# Designing a minibinder against a DUF1707 domain-containing protein

A surface that mixes oily and charged side chains poses a chemical problem: a binder must cover the hydrophobic parts without burying polar groups that have no partner. The site on this target, a DUF1707 domain-containing protein from Actinomycetota, is such a surface. Its helices carry leucines and a valine among glutamates, and its loops are rich in methionine.

Target sequence: MGIAGQATRARSDGPRRTILDGVTVQPPDKPGFRISDADRERAATRLHHALAEGRITVSELEERLTVVYAARYEADLVPPLADLPGPEVAPVAAVPSTPSGPPVVLRAGMSTIKRTGDWDVPARLRLQSSMGTIVLDFCDATIHHPVVEVEVDVGAGSVRLLVPDDATANVDDVASSMGTVRSKVPSRPRPGAVHFVVHGRTGMGSVTVRRRYQVGGLKF

The starting binder has 63 residues and meets the site with two helices and the loop between them.

Starting sequence: NDDDDGDAGESEPARRARIRSYIRQLRRLIRFLRRLPGQSRRSRRYLVNKYKKFLRKFQRQLQ

Here is the predicted structure of the unmutated complex.
């Protein structure tokens, strides 16, 4: 996509080589609506992932954040992100034999999302934390599936998964560079116990999988 | 702020050098964000606070 240069290899026929339309210009449109703080937070999160993956340096991060935090319209966010991988919302046609539907998405920009007690756990969760915290307590939850898939996309926030005492979890597919990823439970699935498969990435944040602790009435 | 994990096969001087590098980068980013003009000031303050929490975590690992 870039600046039009990759404009699809159109194979349509017609009067080729006429300079008439040799230029694929994106005419200036109305700018559209002004973007929100959340749009800038998402862009900043992509830049932090790029730093954490070694795609850009701290100096480049600063230069690009200057552009992001001066941005007012969606088009202003394109240049600082143009050479980086896109967000993971690849509109994947549901090709594999996935038994469940799309993942349930929880997104914490600057706030805390906490799920505790008897809640229904979907088979697939996607947790996005720009700067906030997500705590999911599975210990009293209703879990209908033997495997729960959890995709994490953490910028500078944190994710904590509190799992039942007999649960297992694999966190090997969570990429991290300046963040932390830790599991305190066994990684090998066991018959009869729920297994959590955690994958995704963290830039400067943390992802922890552990059992719930309880001190008095406080569970954490 | 829990989670310390590291340990490991890395030598203690190498571990401390790596942690000091993270601390320097975080301090640089905090100062940069505080001076940066533009939009989303409230979000940027929250980001600075998150960087400060990581900074303290890494500083404790040098104690």
């Amino acid at each position: 996509m870039g600046i039009a240069g990759q404009a699809t290899r159109a194979r349509s026929d017609g009067p080729r080589r006429t300079i008439l339309d040799g230029v694929t210009v994106q005419p200036p449109d109305k700018p559209g609506f002004r973007i929100s703080d959340a749009d800038r937070e998402r862009a900043a999160t992509r830049l932090h992932h790029a730093l954490a993956e070694g795609r850009i340096t701290v100096s480049e991060l600063e230069e690009r954040l200057t552009v992001v935090y001066a941005a007012r319209y969606e088009a202003d966010l394109v240049p600082p992100l143009a050479d980086l991988p896109g967000p993971e919302v690849a509109p994947v046609a549901a090709v594999p034999s996935t038994p469940s539907g799309p993942p349930v998405v929880l997104r914490a920009g600057m706030s805390t999302i906490k799920r505790t007690g008897d809640w229904d756990v979907p088979a697939r969760l996607r947790l996005q934390s720009s700067m906030g915290t997500i705590v999911l307590d599975f210990c009293d939850a209703t879990i209908h599936h033997p495997v729960v898939e959890v995709e994490v996309d953490v910028g500078a926030g944190s994710v904590r998964l509190l799992v039942p005492d007999d649960a297992t979890a694999n966190v090997d597919d969570v990429a991290s560079s300046m963040g932390t990823v830790r599991s305190k439970v066994p990684s090998r699935p066991r018959p009869g116990a729920v297994h959590f498969v955690v994958h995704g990435r963290t830039g400067m944040g943390s992802v922890t999988v552990r059992r719930r602790y309880q001190v008095g009435g406080l569970k954490f | 702020n829990d989670d310390d994990d590291g340990d490991a096969g890395e030598s203690e001087p190498a571990r401390r050098a790596r942690i000091r590098s993270y601390i320097r980068q975080l301090r640089r980013l905090i100062r940069f964000l505080r001076r940066l003009p533009g939009q989303s000031r409230r979000s940027r303050r929250y980001l600075v606070n998150k960087y400060k929490k990581f900074l303290r975590k890494f500083q404790r690992q040098l104690q």

All structures and binding effects here are computational predictions, with no experimental measurements behind them. Each mutant carries one substitution in the binder and is compared with the baseline, the best design up to that point.

## 1. F32H

F32, on helix 1, rests against the target's E62 and L65. What does histidine do in its place?

F32H is predicted to bind far worse, and no reliable bound structure emerges. Histidine's smaller, more polar ring probably covers the leucine and the glutamate's carbon chain poorly.

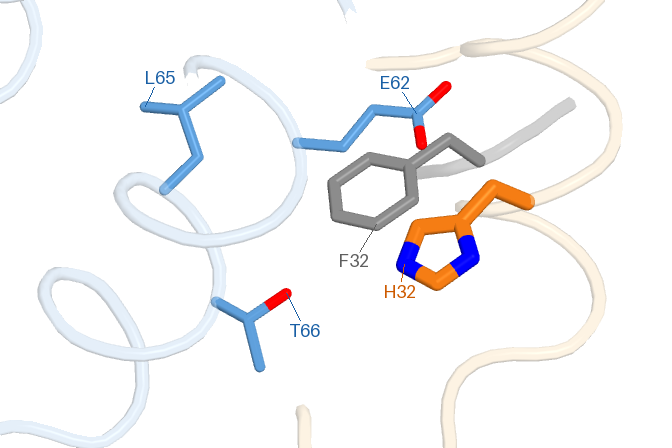
F32H beside target E62, L65 and T66, with the old side chain in gray, the new one in orange and target residues in blue. Each close-up shows one of several predicted models, with close polar atoms joined by dashes; a bond that most other predictions lack is treated as absent in the text.

## 2. R44Y

R44, on helix 2, lies against target Y69. How does tyrosine fare here?

R44Y is predicted to be strongly deleterious. The binder's placement becomes uncertain, so new contacts cannot be assigned. A rigid ring may not fit where flexible arginine does.

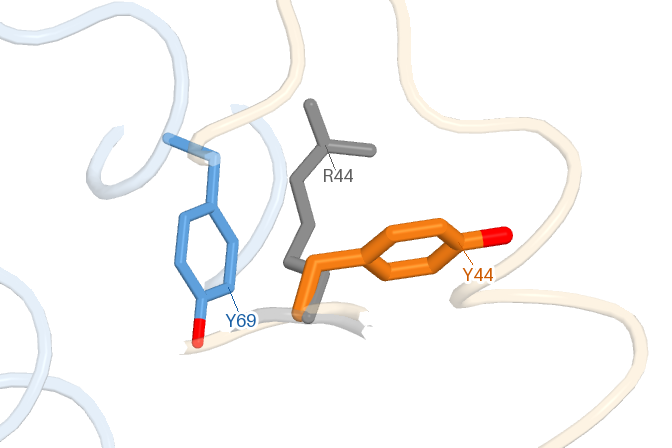
R44Y, overlaid on the baseline's pose, near target Y69.

## 3. Q39E

Q39, in the connecting loop, touches target R40 and Y69 and makes a backbone-to-backbone hydrogen bond with Y69. What if it becomes glutamate?

Predicted binding is much worse for Q39E, which has no dependable pose. The two side chains are nearly the same shape, so the added charge or the loss of the amide is the likely cause.

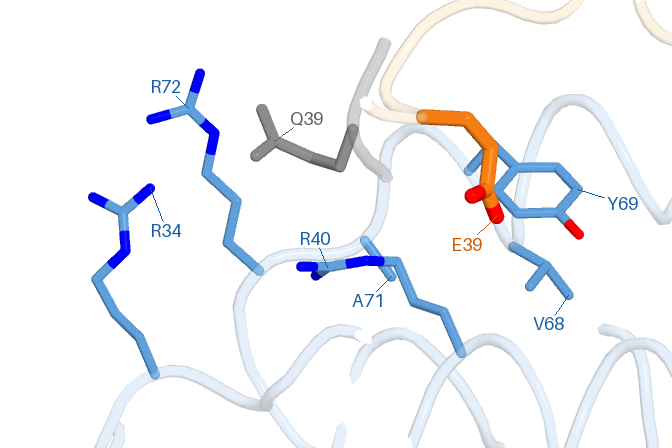
Q39E, overlaid on the baseline's pose, among target R34, R40, V68, Y69, A71 and R72.

## 4. F32L

What happens when leucine replaces F32 against target E62 and L65?

F32L is predicted to bind far worse, with no well-defined complex. Together with F32H, this suggests that neither a ring nor hydrophobicity is enough alone, and that the position needs phenylalanine's broad nonpolar face.

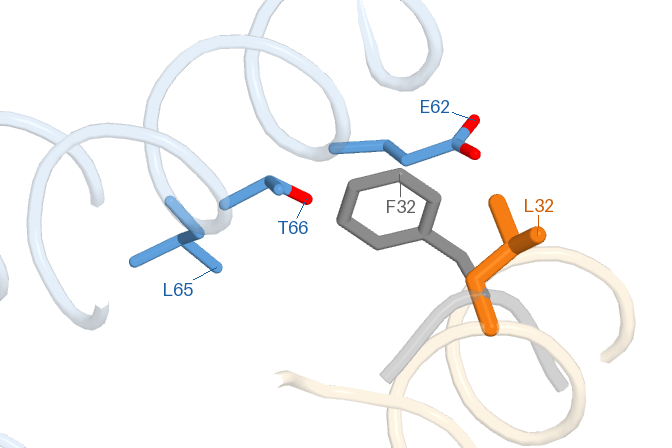
F32L with target E62, L65 and T66.

## 5. S40R

The binder's loop residue S40 hydrogen-bonds to target D37 and R40 and sits against D37 and Y69. How does arginine compare?

The S40R substitution is predicted to be highly deleterious, and the binder cannot be placed with confidence. Arginine could in principle pair with D37, but it may crowd the loop or be repelled by target R40.

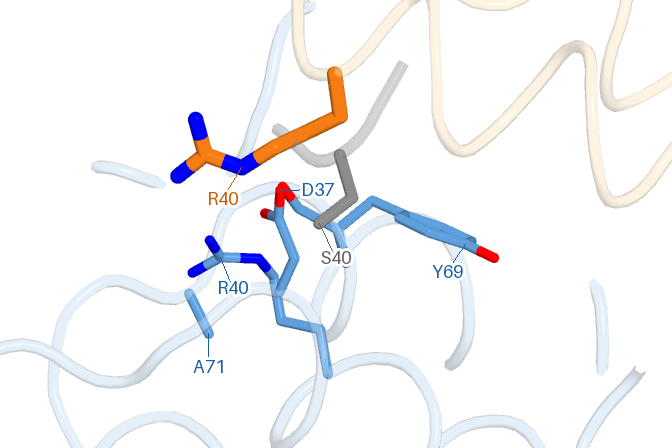
S40R near target D37, R40, Y69 and A71.

## 6. R28N

R28, on helix 1, touches target V58 and E62, hydrogen-bonds to S59 and forms a salt bridge with E62. What does asparagine change?

R28N is predicted to bind much worse. Its bound arrangement is unresolved, but a short, neutral side chain cannot make the salt bridge and probably falls short of S59.

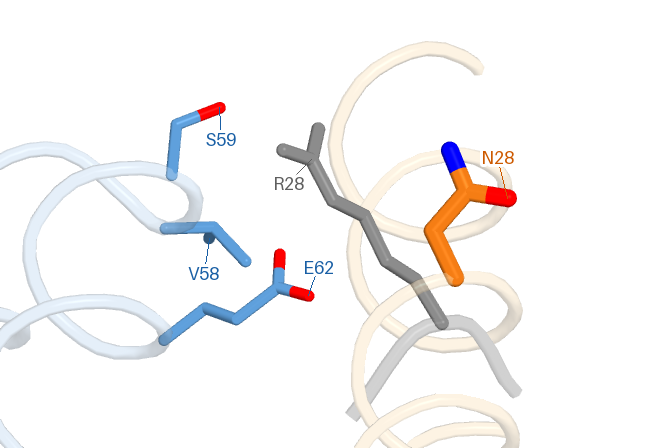
R28N facing target V58, S59 and E62.

## 7. Y22N

Y22, on helix 1, leans on target M178 and hydrogen-bonds to the backbone of S177. What follows from asparagine here?

Y22N is predicted to bind far better and becomes the baseline. N22 still touches M178, but the S177 bond goes and the binder shifts. Binder L33 now meets target H48, binder L36 moves from target T66 to L65, and binder S40 gains a backbone hydrogen bond to target E41. Binder L26 and Q39 lose target M204 and R40, respectively. Removing the bulky ring may let the binder settle more favorably against the target's helices.

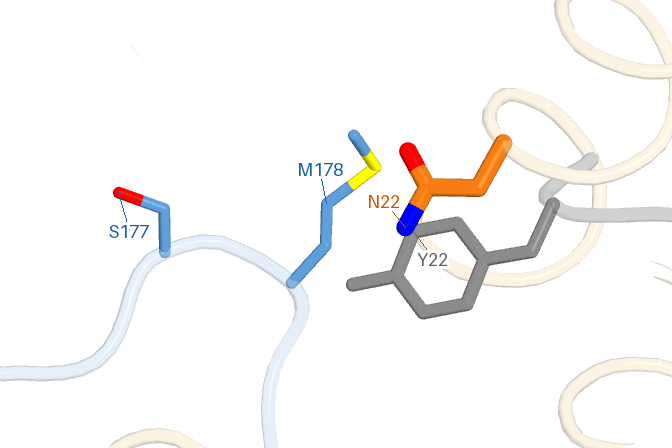
Y22N beside target S177 and M178.

## 8. Y51F

The binder's Y51, on helix 2, contacts target H48, L51 and M204 and hydrogen-bonds to H48. What is the effect of removing its hydroxyl?

Y51F is predicted to be strongly deleterious. The ring still touches H48 and M204, but the hydrogen bond and the L51 contact disappear. The binder moves, giving up the contacts that L33, L36 and S40 gain with Y22N, while its Q25, L36 and Q39 pick up target M178, T66 and R40, respectively. The hydroxyl seems to help set the whole binder's position.

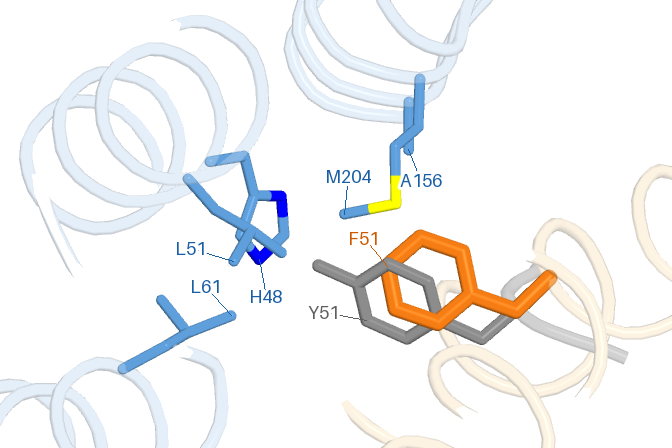
Y51F among target H48, L51, L61, A156 and M204.

## 9. R28H

In this baseline, R28 still lies against target E62 and forms a salt bridge with it. How does histidine perform?

R28H is predicted to bind far worse, leaving no trustworthy pose. Histidine is short and mostly uncharged, so this mutant, like R28N, points to a need for reach and positive charge.

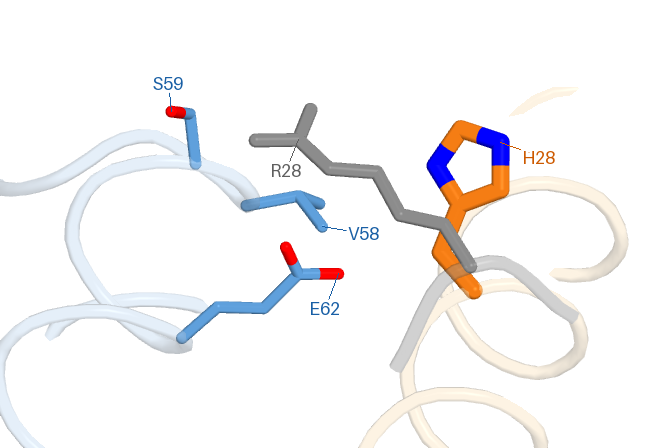
R28H with target V58, S59 and E62.

## 10. S43R

S43, on helix 2, hydrogen-bonds to target E41. What if arginine faces that glutamate instead?

A large loss of binding is predicted for S43R, and its contacts cannot be read reliably. Although the charges are complementary, there may be too little room for a long side chain.

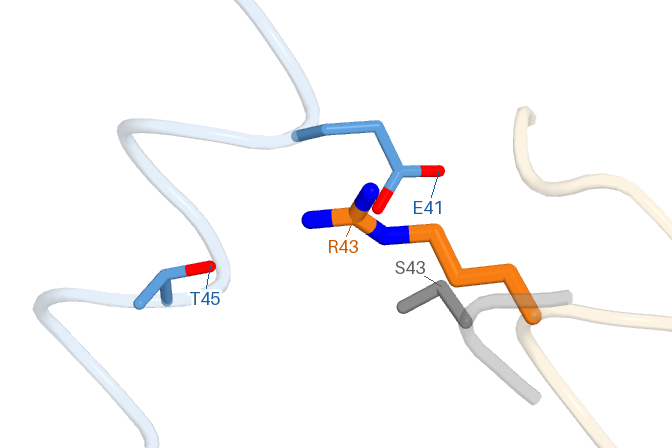
S43R, overlaid on the baseline's pose, near target E41 and T45.

## 11. L29H

L29, on helix 1, nestles against target V58 and L61. What does histidine do there?

This mutant is predicted to bind much worse and has no clear docking position. The likely cost is burying a polar ring against side chains that offer no hydrogen bonds.

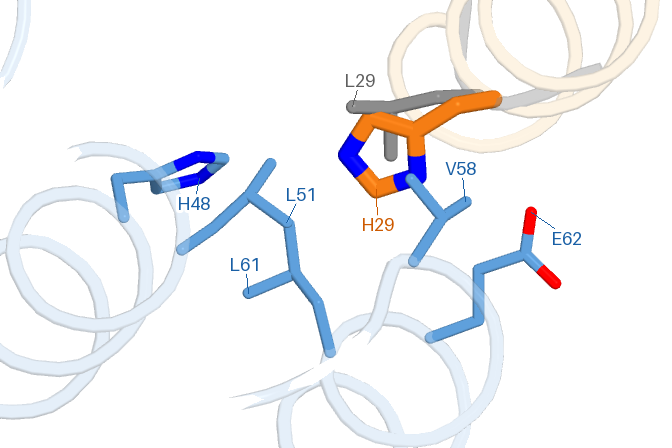
L29H, overlaid on the baseline's pose, among target H48, L51, V58, L61 and E62.

## 12. D2Q

D2, in the binder's N-terminal tail, makes a backbone hydrogen bond to target R182. How does glutamine compare?

D2Q is predicted to be neutral and is not carried forward. Q2 only grazes R182, which suggests that the original contact contributes little.

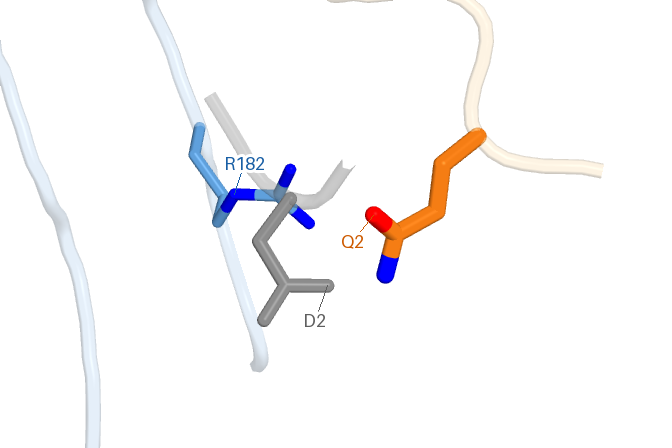
D2Q near target R182, with the baseline binder overlaid on the mutant's pose.

## 13. L47H

L47, on helix 2, touches target H48 and M131. What happens when it becomes histidine?

L47H is predicted to be beneficial and joins Y22N in the baseline. H47 stays against H48 but leaves M131, and as the binder shifts, its K50 loses a hydrogen bond to the M131 backbone. These contact changes do not explain the gain.

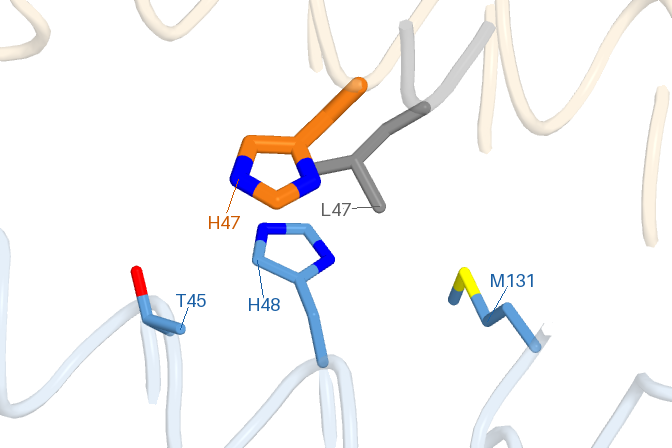
L47H beside target T45, H48 and M131.

## 14. Q39F

Q39 now touches only target Y69. What does phenylalanine do next to that ring?

Q39F is predicted to bind far worse. F39 keeps the Y69 contact, the binder shifts, and its F54 gains target M131, none of which clearly accounts for the loss. Read alongside Q39E, the result suggests that this position suits a neutral, polar side chain.

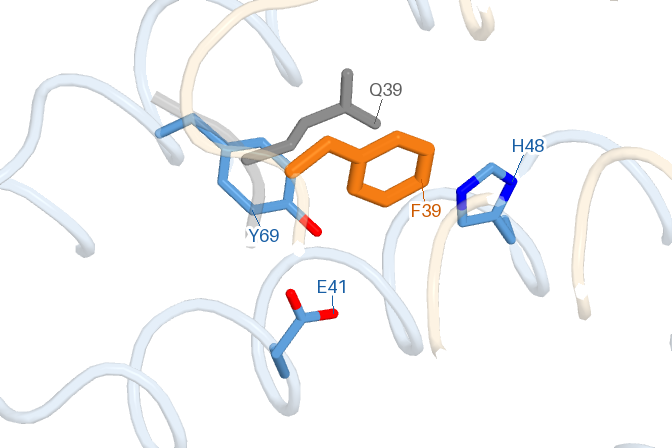
Q39F with target E41, H48 and Y69.

## 15. K50I

K50, on helix 2, rests on target M131. How does isoleucine fare?

K50I is predicted to bind about as well as the baseline, which stays unchanged. I50 touches target M110 as well as M131. Lysine's carbon chain may already supply the packing that matters here.

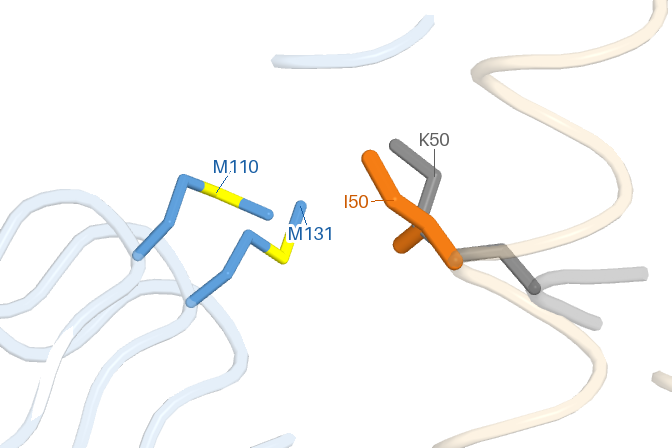
K50I near target M110 and M131.

## What does this target want from a binder?

The best design is Y22N/L47H. It is predicted to bind far better than the start, with a confidently modelled interface.

Final sequence: NDDDDGDAGESEPARRARIRSNIRQLRRLIRFLRRLPGQSRRSRRYHVNKYKKFLRKFQRQLQ

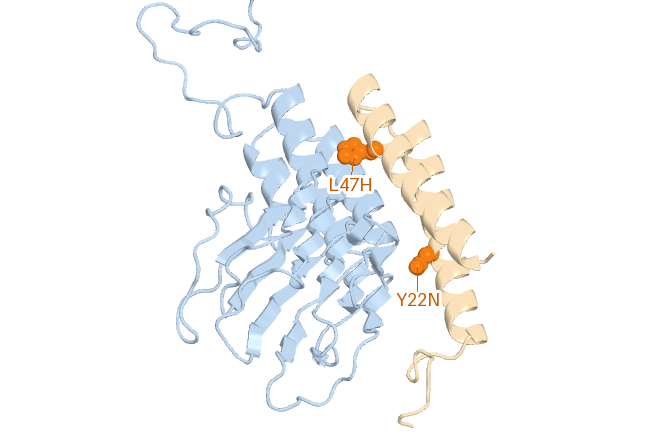
The final complex, with the target in pale blue, the binder in pale orange and the Y22N/L47H side chains as orange spheres.

On the binder's helix 1, the predictions favor a long, positive side chain at 28 for target E62 and S59, a hydrophobic one at 29 for V58 and L61, and phenylalanine at 32 over E62 and L65. At 22 they prefer asparagine to tyrosine, and in the final model it hydrogen-bonds to the backbone of target M178.

In the connecting loop, they favor neutral, polar glutamine at 39 and small serine at 40. On helix 2, they favor serine at 43 for target E41, histidine at 47 against target H48, and tyrosine at 51 with its hydroxyl bonded to that same H48. Arginine is preferred to tyrosine at 44, though that comparison comes only from the starting design. Positions 2 and 50 tolerate the one substitution tried at each.

The predictions argue against shortening 28, placing histidine at 29 or 32, using leucine at 32, making 39 acidic or aromatic, putting arginine at 40 or 43, and removing the hydroxyl at 51.